The target is the protein adenylyltransferase MntA from Shewanella oneidensis.

Target sequence: MQQLNENKIIKLLRDNIPKLQLIYLFGSYSQGTQHRNSDIDIAVLAADTLDNIARWELAQKLASALDSDVDLVDLRSASTVLCQQVVTQGKQLWGTQQDDELFAVKTISMYQHLQAERQAIIDDVMANTAAKAHRGESL

Starting binder sequence: SPGYTDEERDEMLAYLQSEEPGSPEDNRRRLRRIVAILERAAADHPRLQAALALLRAKVDRGSPNSLRQHKSFLRGILEEVLPAPQ

A model of the two together, with the target as the first chain:
């Protein structure tokens, strides 16, 4: 299994992202299931949202340095579902324990709220479906 | 005007939002076309021009394991950098 140069990742990201708070490895490299052609999935949190072009350019710089394709995710603009995946399945490469814990708690809370909203919609759909089925059976 | 038509935008989004895997040749053709449209639309955006040139080079090498990343980048350009036509 190919070893990843985590220190190079950390250095490049810290040198190029102002006010960086957290770096995670996620996806196949965090799970030890990577293949030679697997993307390296990296997630970052900074005080400010990364510009889309800058984030993509930095991903290409990382790819060149690591001789592998890199997917660089900005957690400040990522979906709640993706953030949940990163904090539950990812590996923290850099950042304080306090920043990690605060981001994880916020993410889990947001995910629980999202699931509660989805459940309310599902319950409304199921109640309407049951009502229609009951009326149809009576006819 | 963002330099692309409503029809071009709809075409680009239909592909960029699709989860169908497509053939490598079809994906290269679609990505090359999207890059060409956006290069024209970004005439006064030199930083975006440089990024699109790099993406074109990577697409031409035909690496299928970067497809999700390239689609995500191009969707972001349409949503954040070159908004819909007026």

All structures and binding effects here are model predictions, and experiments might show something different.

With valine in place of the binder's Leu48 and tyrosine in place of Ser66, the modelled interaction is about unchanged. Valine only grazes target Ile53, where leucine rested against it. Tyrosine trades serine's hydrogen bond to target Asp69 for bonds to target Asp39 and the Asn37 backbone. Gains and losses may cancel, and the starting design remains the baseline.

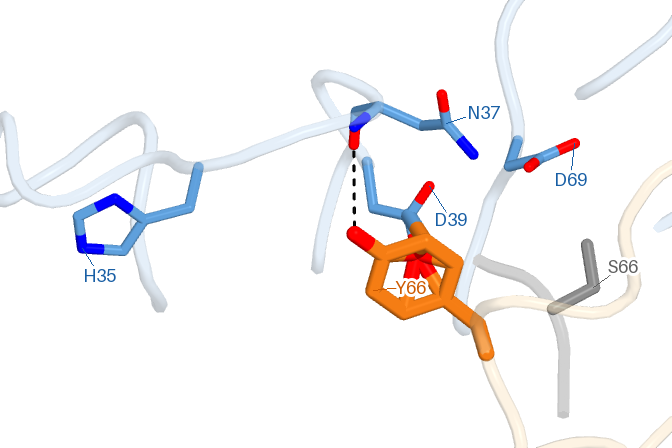
Tyrosine in place of Ser66, with the old side chain gray, the new one orange, and target His35, Asn37, Asp39 and Asp69 blue. In every panel, a dashed line is a polar contact in that particular model; the description keeps to bonds found in a majority of the models.

Arginine in place of the binder's Leu54 and serine in place of Asn65 make the modelled interaction stronger. Leucine lay against target Trp56 and Gln60; arginine keeps the tryptophan contact and adds a salt bridge to target Glu57. Its hydrocarbon stem and charged tip plausibly suit this pair, though the loop swap at the interface's edge may contribute. Both enter the baseline.

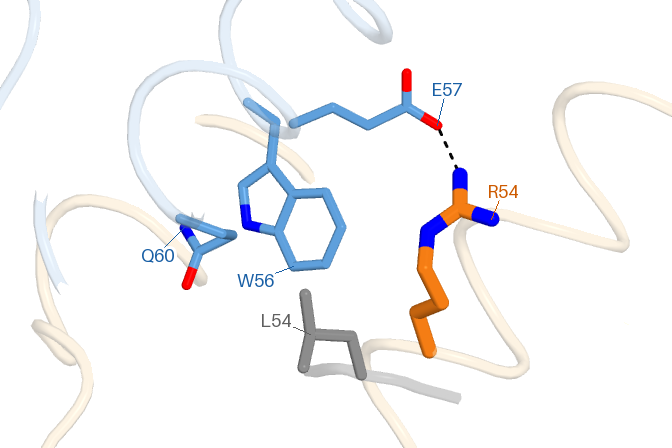
Arginine in place of Leu54, beside target Trp56, Glu57 and Gln60.

Isoleucine in place of the binder's Leu48, with alanine in place of Pro64, weakens the modelled interaction. Isoleucine still meets target Ile53, and position 64 has no steady partner either way. Binder Arg47, however, loses target Asp51 and Ile53, so the cost may be indirect. Neither swap is kept.

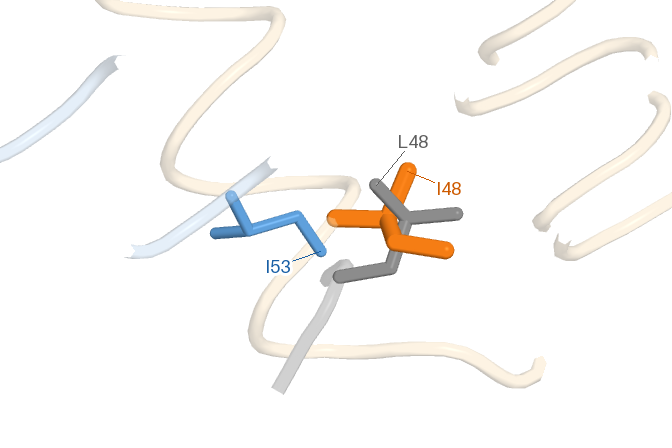
Isoleucine in place of Leu48, beside target Ile53.

Alanine in place of the binder's Phe73 leaves the modelled interaction about as strong, but in a different pose. Phenylalanine sat against target Ile53 and Trp56, whereas alanine meets target Leu102. Because the binder has moved, this does not show that the ring is dispensable at the original site. The baseline stays.

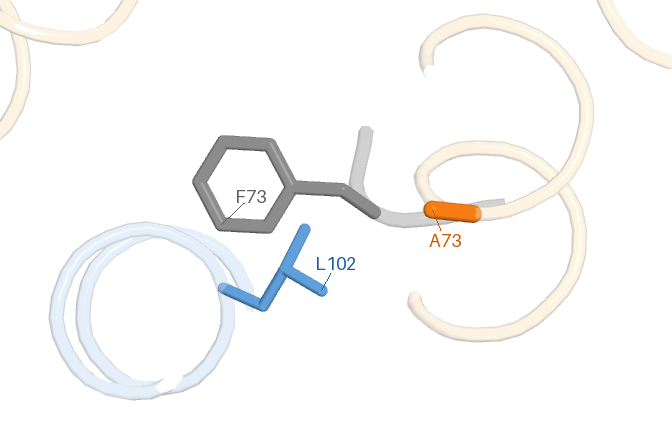
Alanine in place of Phe73 near target Leu102, with the old binder laid onto the new pose.

Given tyrosine in place of the binder's Ser66 and valine in place of Phe73, the modelled interaction gets much weaker. Serine had touched target Asp69, and phenylalanine target Ile53 and Trp56; now no reliable pose emerges. Tyr66 was tolerated earlier, which casts suspicion on the small, branched valine without isolating it. Both are dropped.

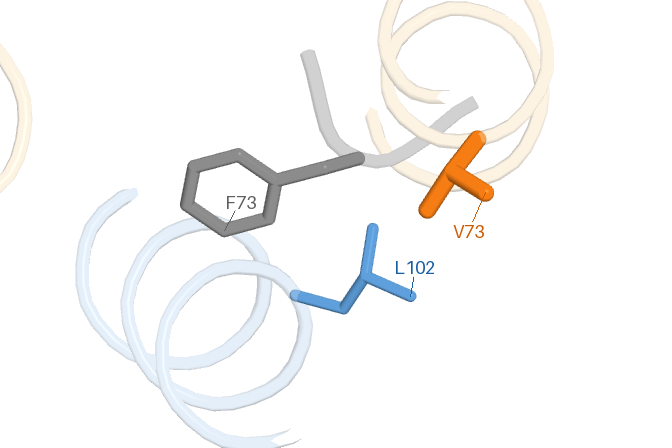
Valine in place of Phe73 near target Leu102, with the old binder overlaid on the new pose.

Tyrosine in place of the binder's Arg54 and phenylalanine in place of Gln69 greatly weaken the modelled interaction. The binder cannot be placed with confidence. Tyrosine lacks the charge that paired with target Glu57, and phenylalanine's side chain cannot copy glutamine's hydrogen bond to the target's Leu72 backbone. Either loss could matter, and the baseline stands.

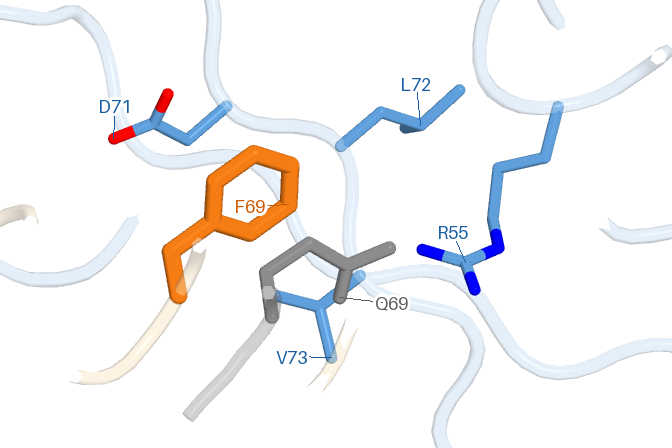
Phenylalanine in place of Gln69 near target Arg55, Asp71, Leu72 and Val73, with the old binder overlaid on the new pose.

With asparagine in place of the binder's Arg47 and isoleucine in place of Leu55, the modelled interaction is far weaker, and the pose is uncertain. Short, neutral asparagine cannot reproduce arginine's salt bridge to target Asp51. Isoleucine, branching nearer the backbone, may also fit target Trp56 less well than leucine did. Neither carries forward.

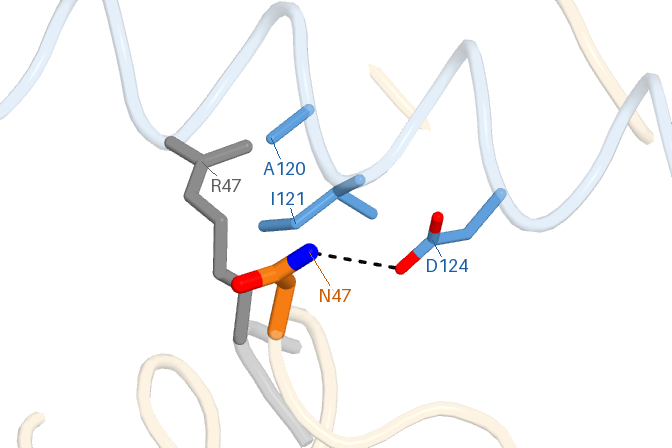
Asparagine in place of Arg47 near target Ala120, Ile121 and Asp124, with the old binder overlaid on the new pose.

Leucine in place of the binder's Lys58 and lysine in place of Pro64 strengthen the modelled interaction. Lys58 leaned only on target Gln60, while leucine also reaches target Trp56, probably shielding more of its ring from water. Lys64 brushes target Asp67 and Asp69, where proline had no steady contact, and may add electrostatic attraction. The pair joins the baseline.

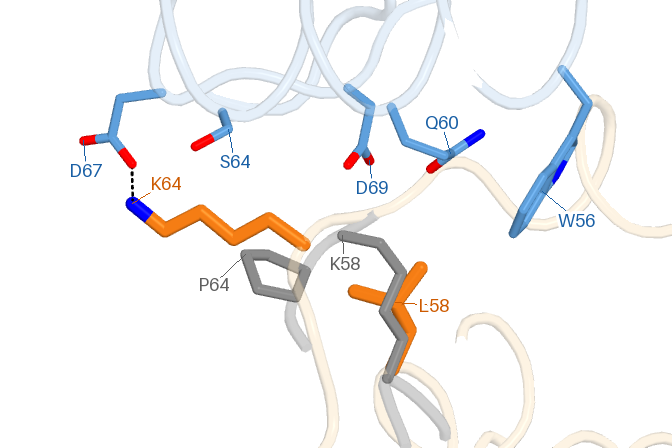
Leucine in place of Lys58 and lysine in place of Pro64, with target Trp56, Gln60, Ser64, Asp67 and Asp69.

A design with glutamine in place of the binder's Glu39 and isoleucine in place of Leu48 has a stronger modelled interaction and becomes the baseline. Local contacts do not explain why: position 39 has no steady partner, and isoleucine touches target Ile53 less than leucine did. A subtle repositioning may help, since binder Gln69 gains hydrogen bonds to target Arg55 and Asp71, and binder Ile77 regains target Ile53.

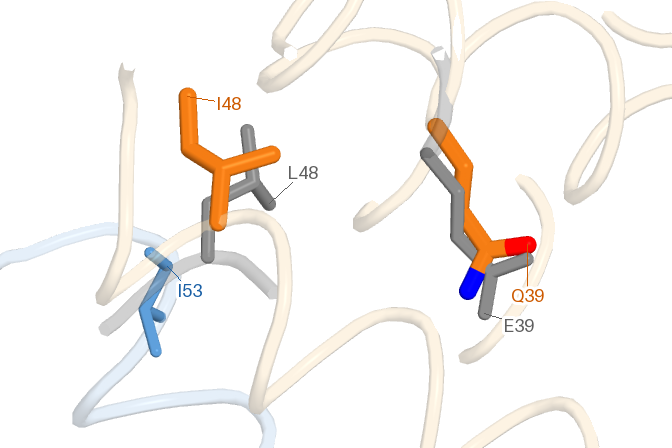
Isoleucine in place of Leu48 and glutamine in place of Glu39, with target Ile53.

Arginine in place of the binder's His45 makes the modelled interaction stronger. Neither side chain at this loop position steadily touches the target, so the contacts offer no explanation. The swap is kept.

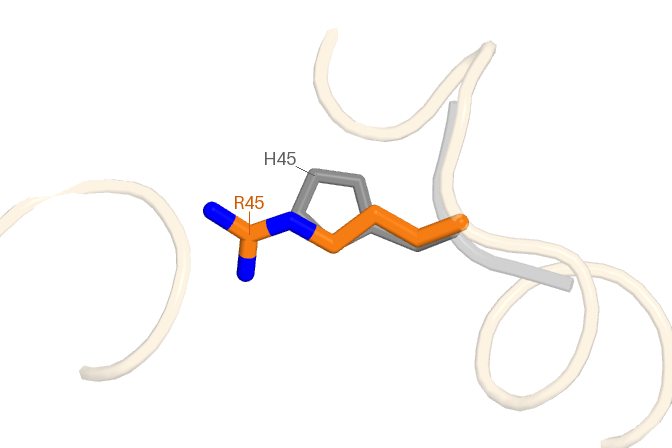
Arginine in place of His45, with no target residue near enough to draw.

With lysine in place of the binder's Ser65 and threonine in place of Ile77, the modelled interaction gets weaker. Lysine adds a hydrogen bond to the target's Asn37 backbone, and threonine one to target Asn52. Yet isoleucine's contact with target Ile53 disappears, as do binder Gln69's bonds to target Arg55 and Asp71. The new bonds apparently do not repay these losses, and the baseline holds.

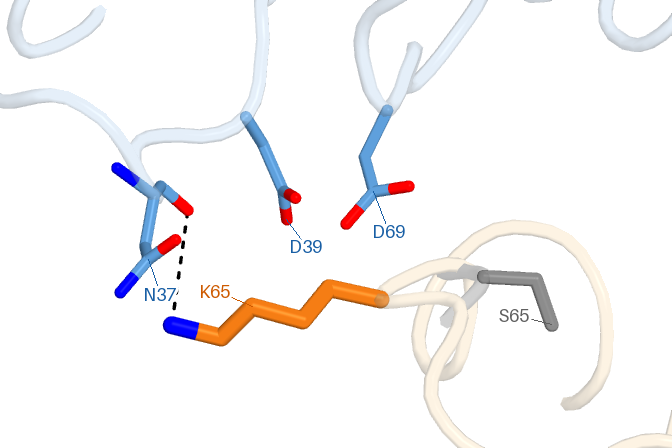
Lysine in place of Ser65, beside target Asn37, Asp39 and Asp69.

Phenylalanine in place of the binder's Leu55 and tyrosine in place of Gln69 yield a weaker modelled interaction. Position 55 still meets target Trp56, but position 69 and binder His70 both lose it. Tyrosine bonds to the target backbone at Val70 and Asp71, giving up glutamine's bonds to target Arg55 and Leu72. The added rings may crowd this area, and neither is kept.

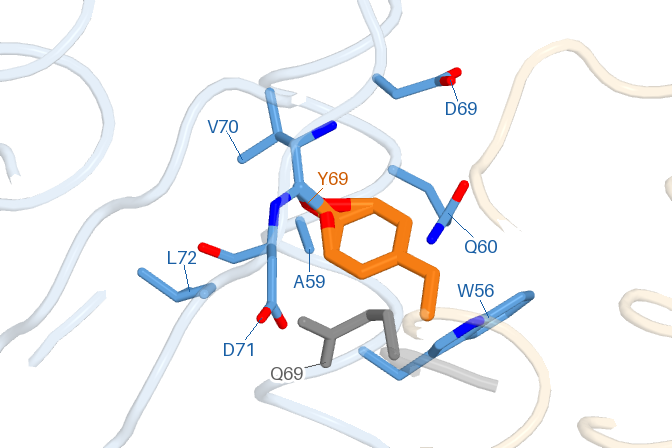
Tyrosine in place of Gln69, among target Trp56, Ala59, Gln60, Asp69, Val70, Asp71 and Leu72.

Alanine in place of the binder's Arg54 and leucine in place of Phe73 leave the modelled interaction essentially level. Arginine has already lost its salt bridge in this baseline, and alanine preserves its contact with target Trp56. Leucine covers target Ile53 and Trp56 as phenylalanine did, suggesting that an aromatic ring is not essential. The baseline is retained.

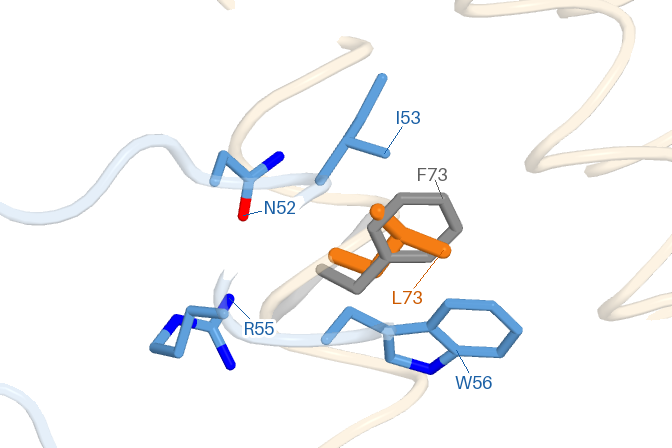
Leucine in place of Phe73, with target Asn52, Ile53, Arg55 and Trp56.

Aspartate in place of both Ser66 and His70 in the binder weakens the modelled interaction. Where serine made only light contacts, Asp66 sits close to target Asp39, probably repelling it. Asp70 keeps histidine's hydrogen bond to target Trp56 but no longer lies against the ring. Both swaps are set aside.

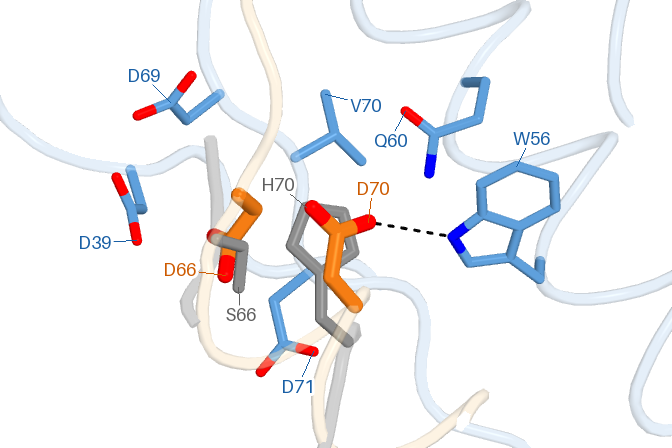
Aspartate in place of Ser66 and His70, with target Asp39, Trp56, Gln60, Asp69, Val70 and Asp71.

With glutamate in place of the binder's Arg54 and alanine in place of Lys64, the modelled interaction hardly changes. Glutamate still rests on target Trp56, perhaps explaining why it is tolerated beside the like charge of target Glu57. Alanine, like lysine, only skims the target. The baseline stays.

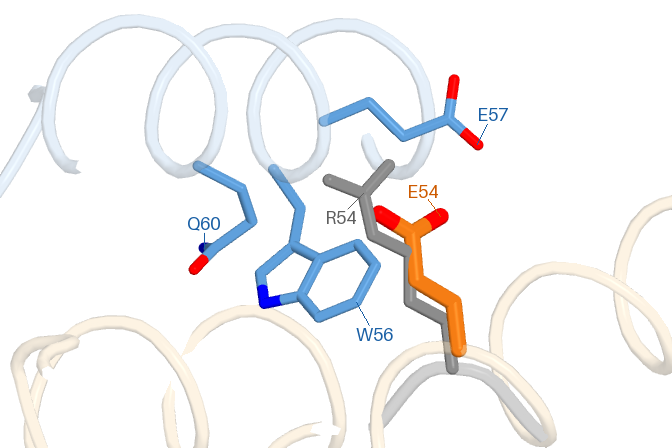
Glutamate in place of Arg54, beside target Trp56, Glu57 and Gln60.

Leucine in place of the binder's Arg54 and glycine in place of Lys64 make the modelled interaction much weaker, with no dependable pose. Arginine had rested on target Trp56, but so did leucine in the starting design. Flexible glycine may therefore be at fault, loosening a loop that lightly touched the target, although this design cannot separate the swaps. Neither is kept.

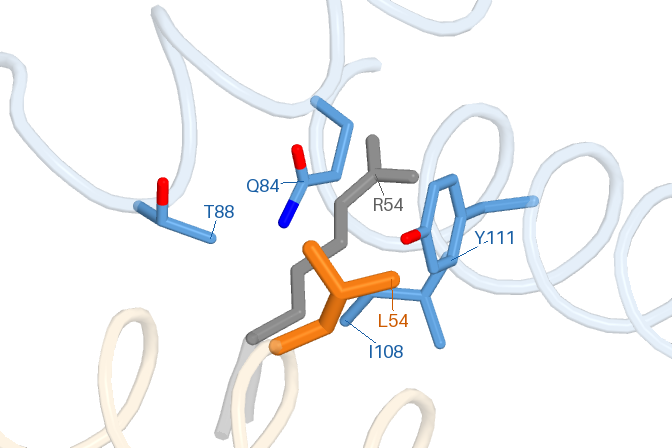
Leucine in place of Arg54 near target Gln84, Thr88, Ile108 and Tyr111, with the old binder overlaid on the new pose.

The best design overall carries Gln39, Arg45, Ile48, Arg54, Leu58, Lys64 and Ser65. Its modelled interaction is far stronger than the starting design's, and its interface is predicted with moderate confidence.

Final binder sequence: SPGYTDEERDEMLAYLQSEEPGSPEDNRRRLRRIVAILQRAAADRPRIQAALARLRALVDRGSKSSLRQHKSFLRGILEEVLPAPQ

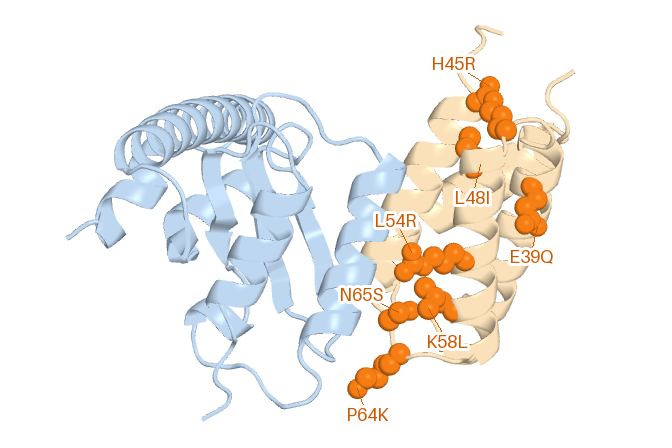
The final complex, with the target pale blue, the binder pale orange and side chains that differ from the start as orange spheres.

The predictions favor a binder that covers the target's Ile53 and Trp56 with nonpolar surface. Binder Ala51 and Ile77 meet the isoleucine, Leu55, Leu58 and His70 meet the tryptophan, and Phe73 spans both, a role leucine also appears able to fill. Binder position 54 touches the tryptophan too but tolerates varied side chains.

Around this patch, the predictions favor matched polar groups: binder Arg47 for target Asp51, binder Arg68 for target Asp41 and Asp71, and binder Gln69, whose amide can both donate and accept hydrogen bonds, for target Arg55, Asp71 and Leu72.

The warnings are less certain, since most come from paired swaps. In the binder, the predictions disfavor a short neutral residue at 47, glycine at 64, acids at 66 and 70, aromatic rings at 69, a small side chain at 73 and a polar one at 77.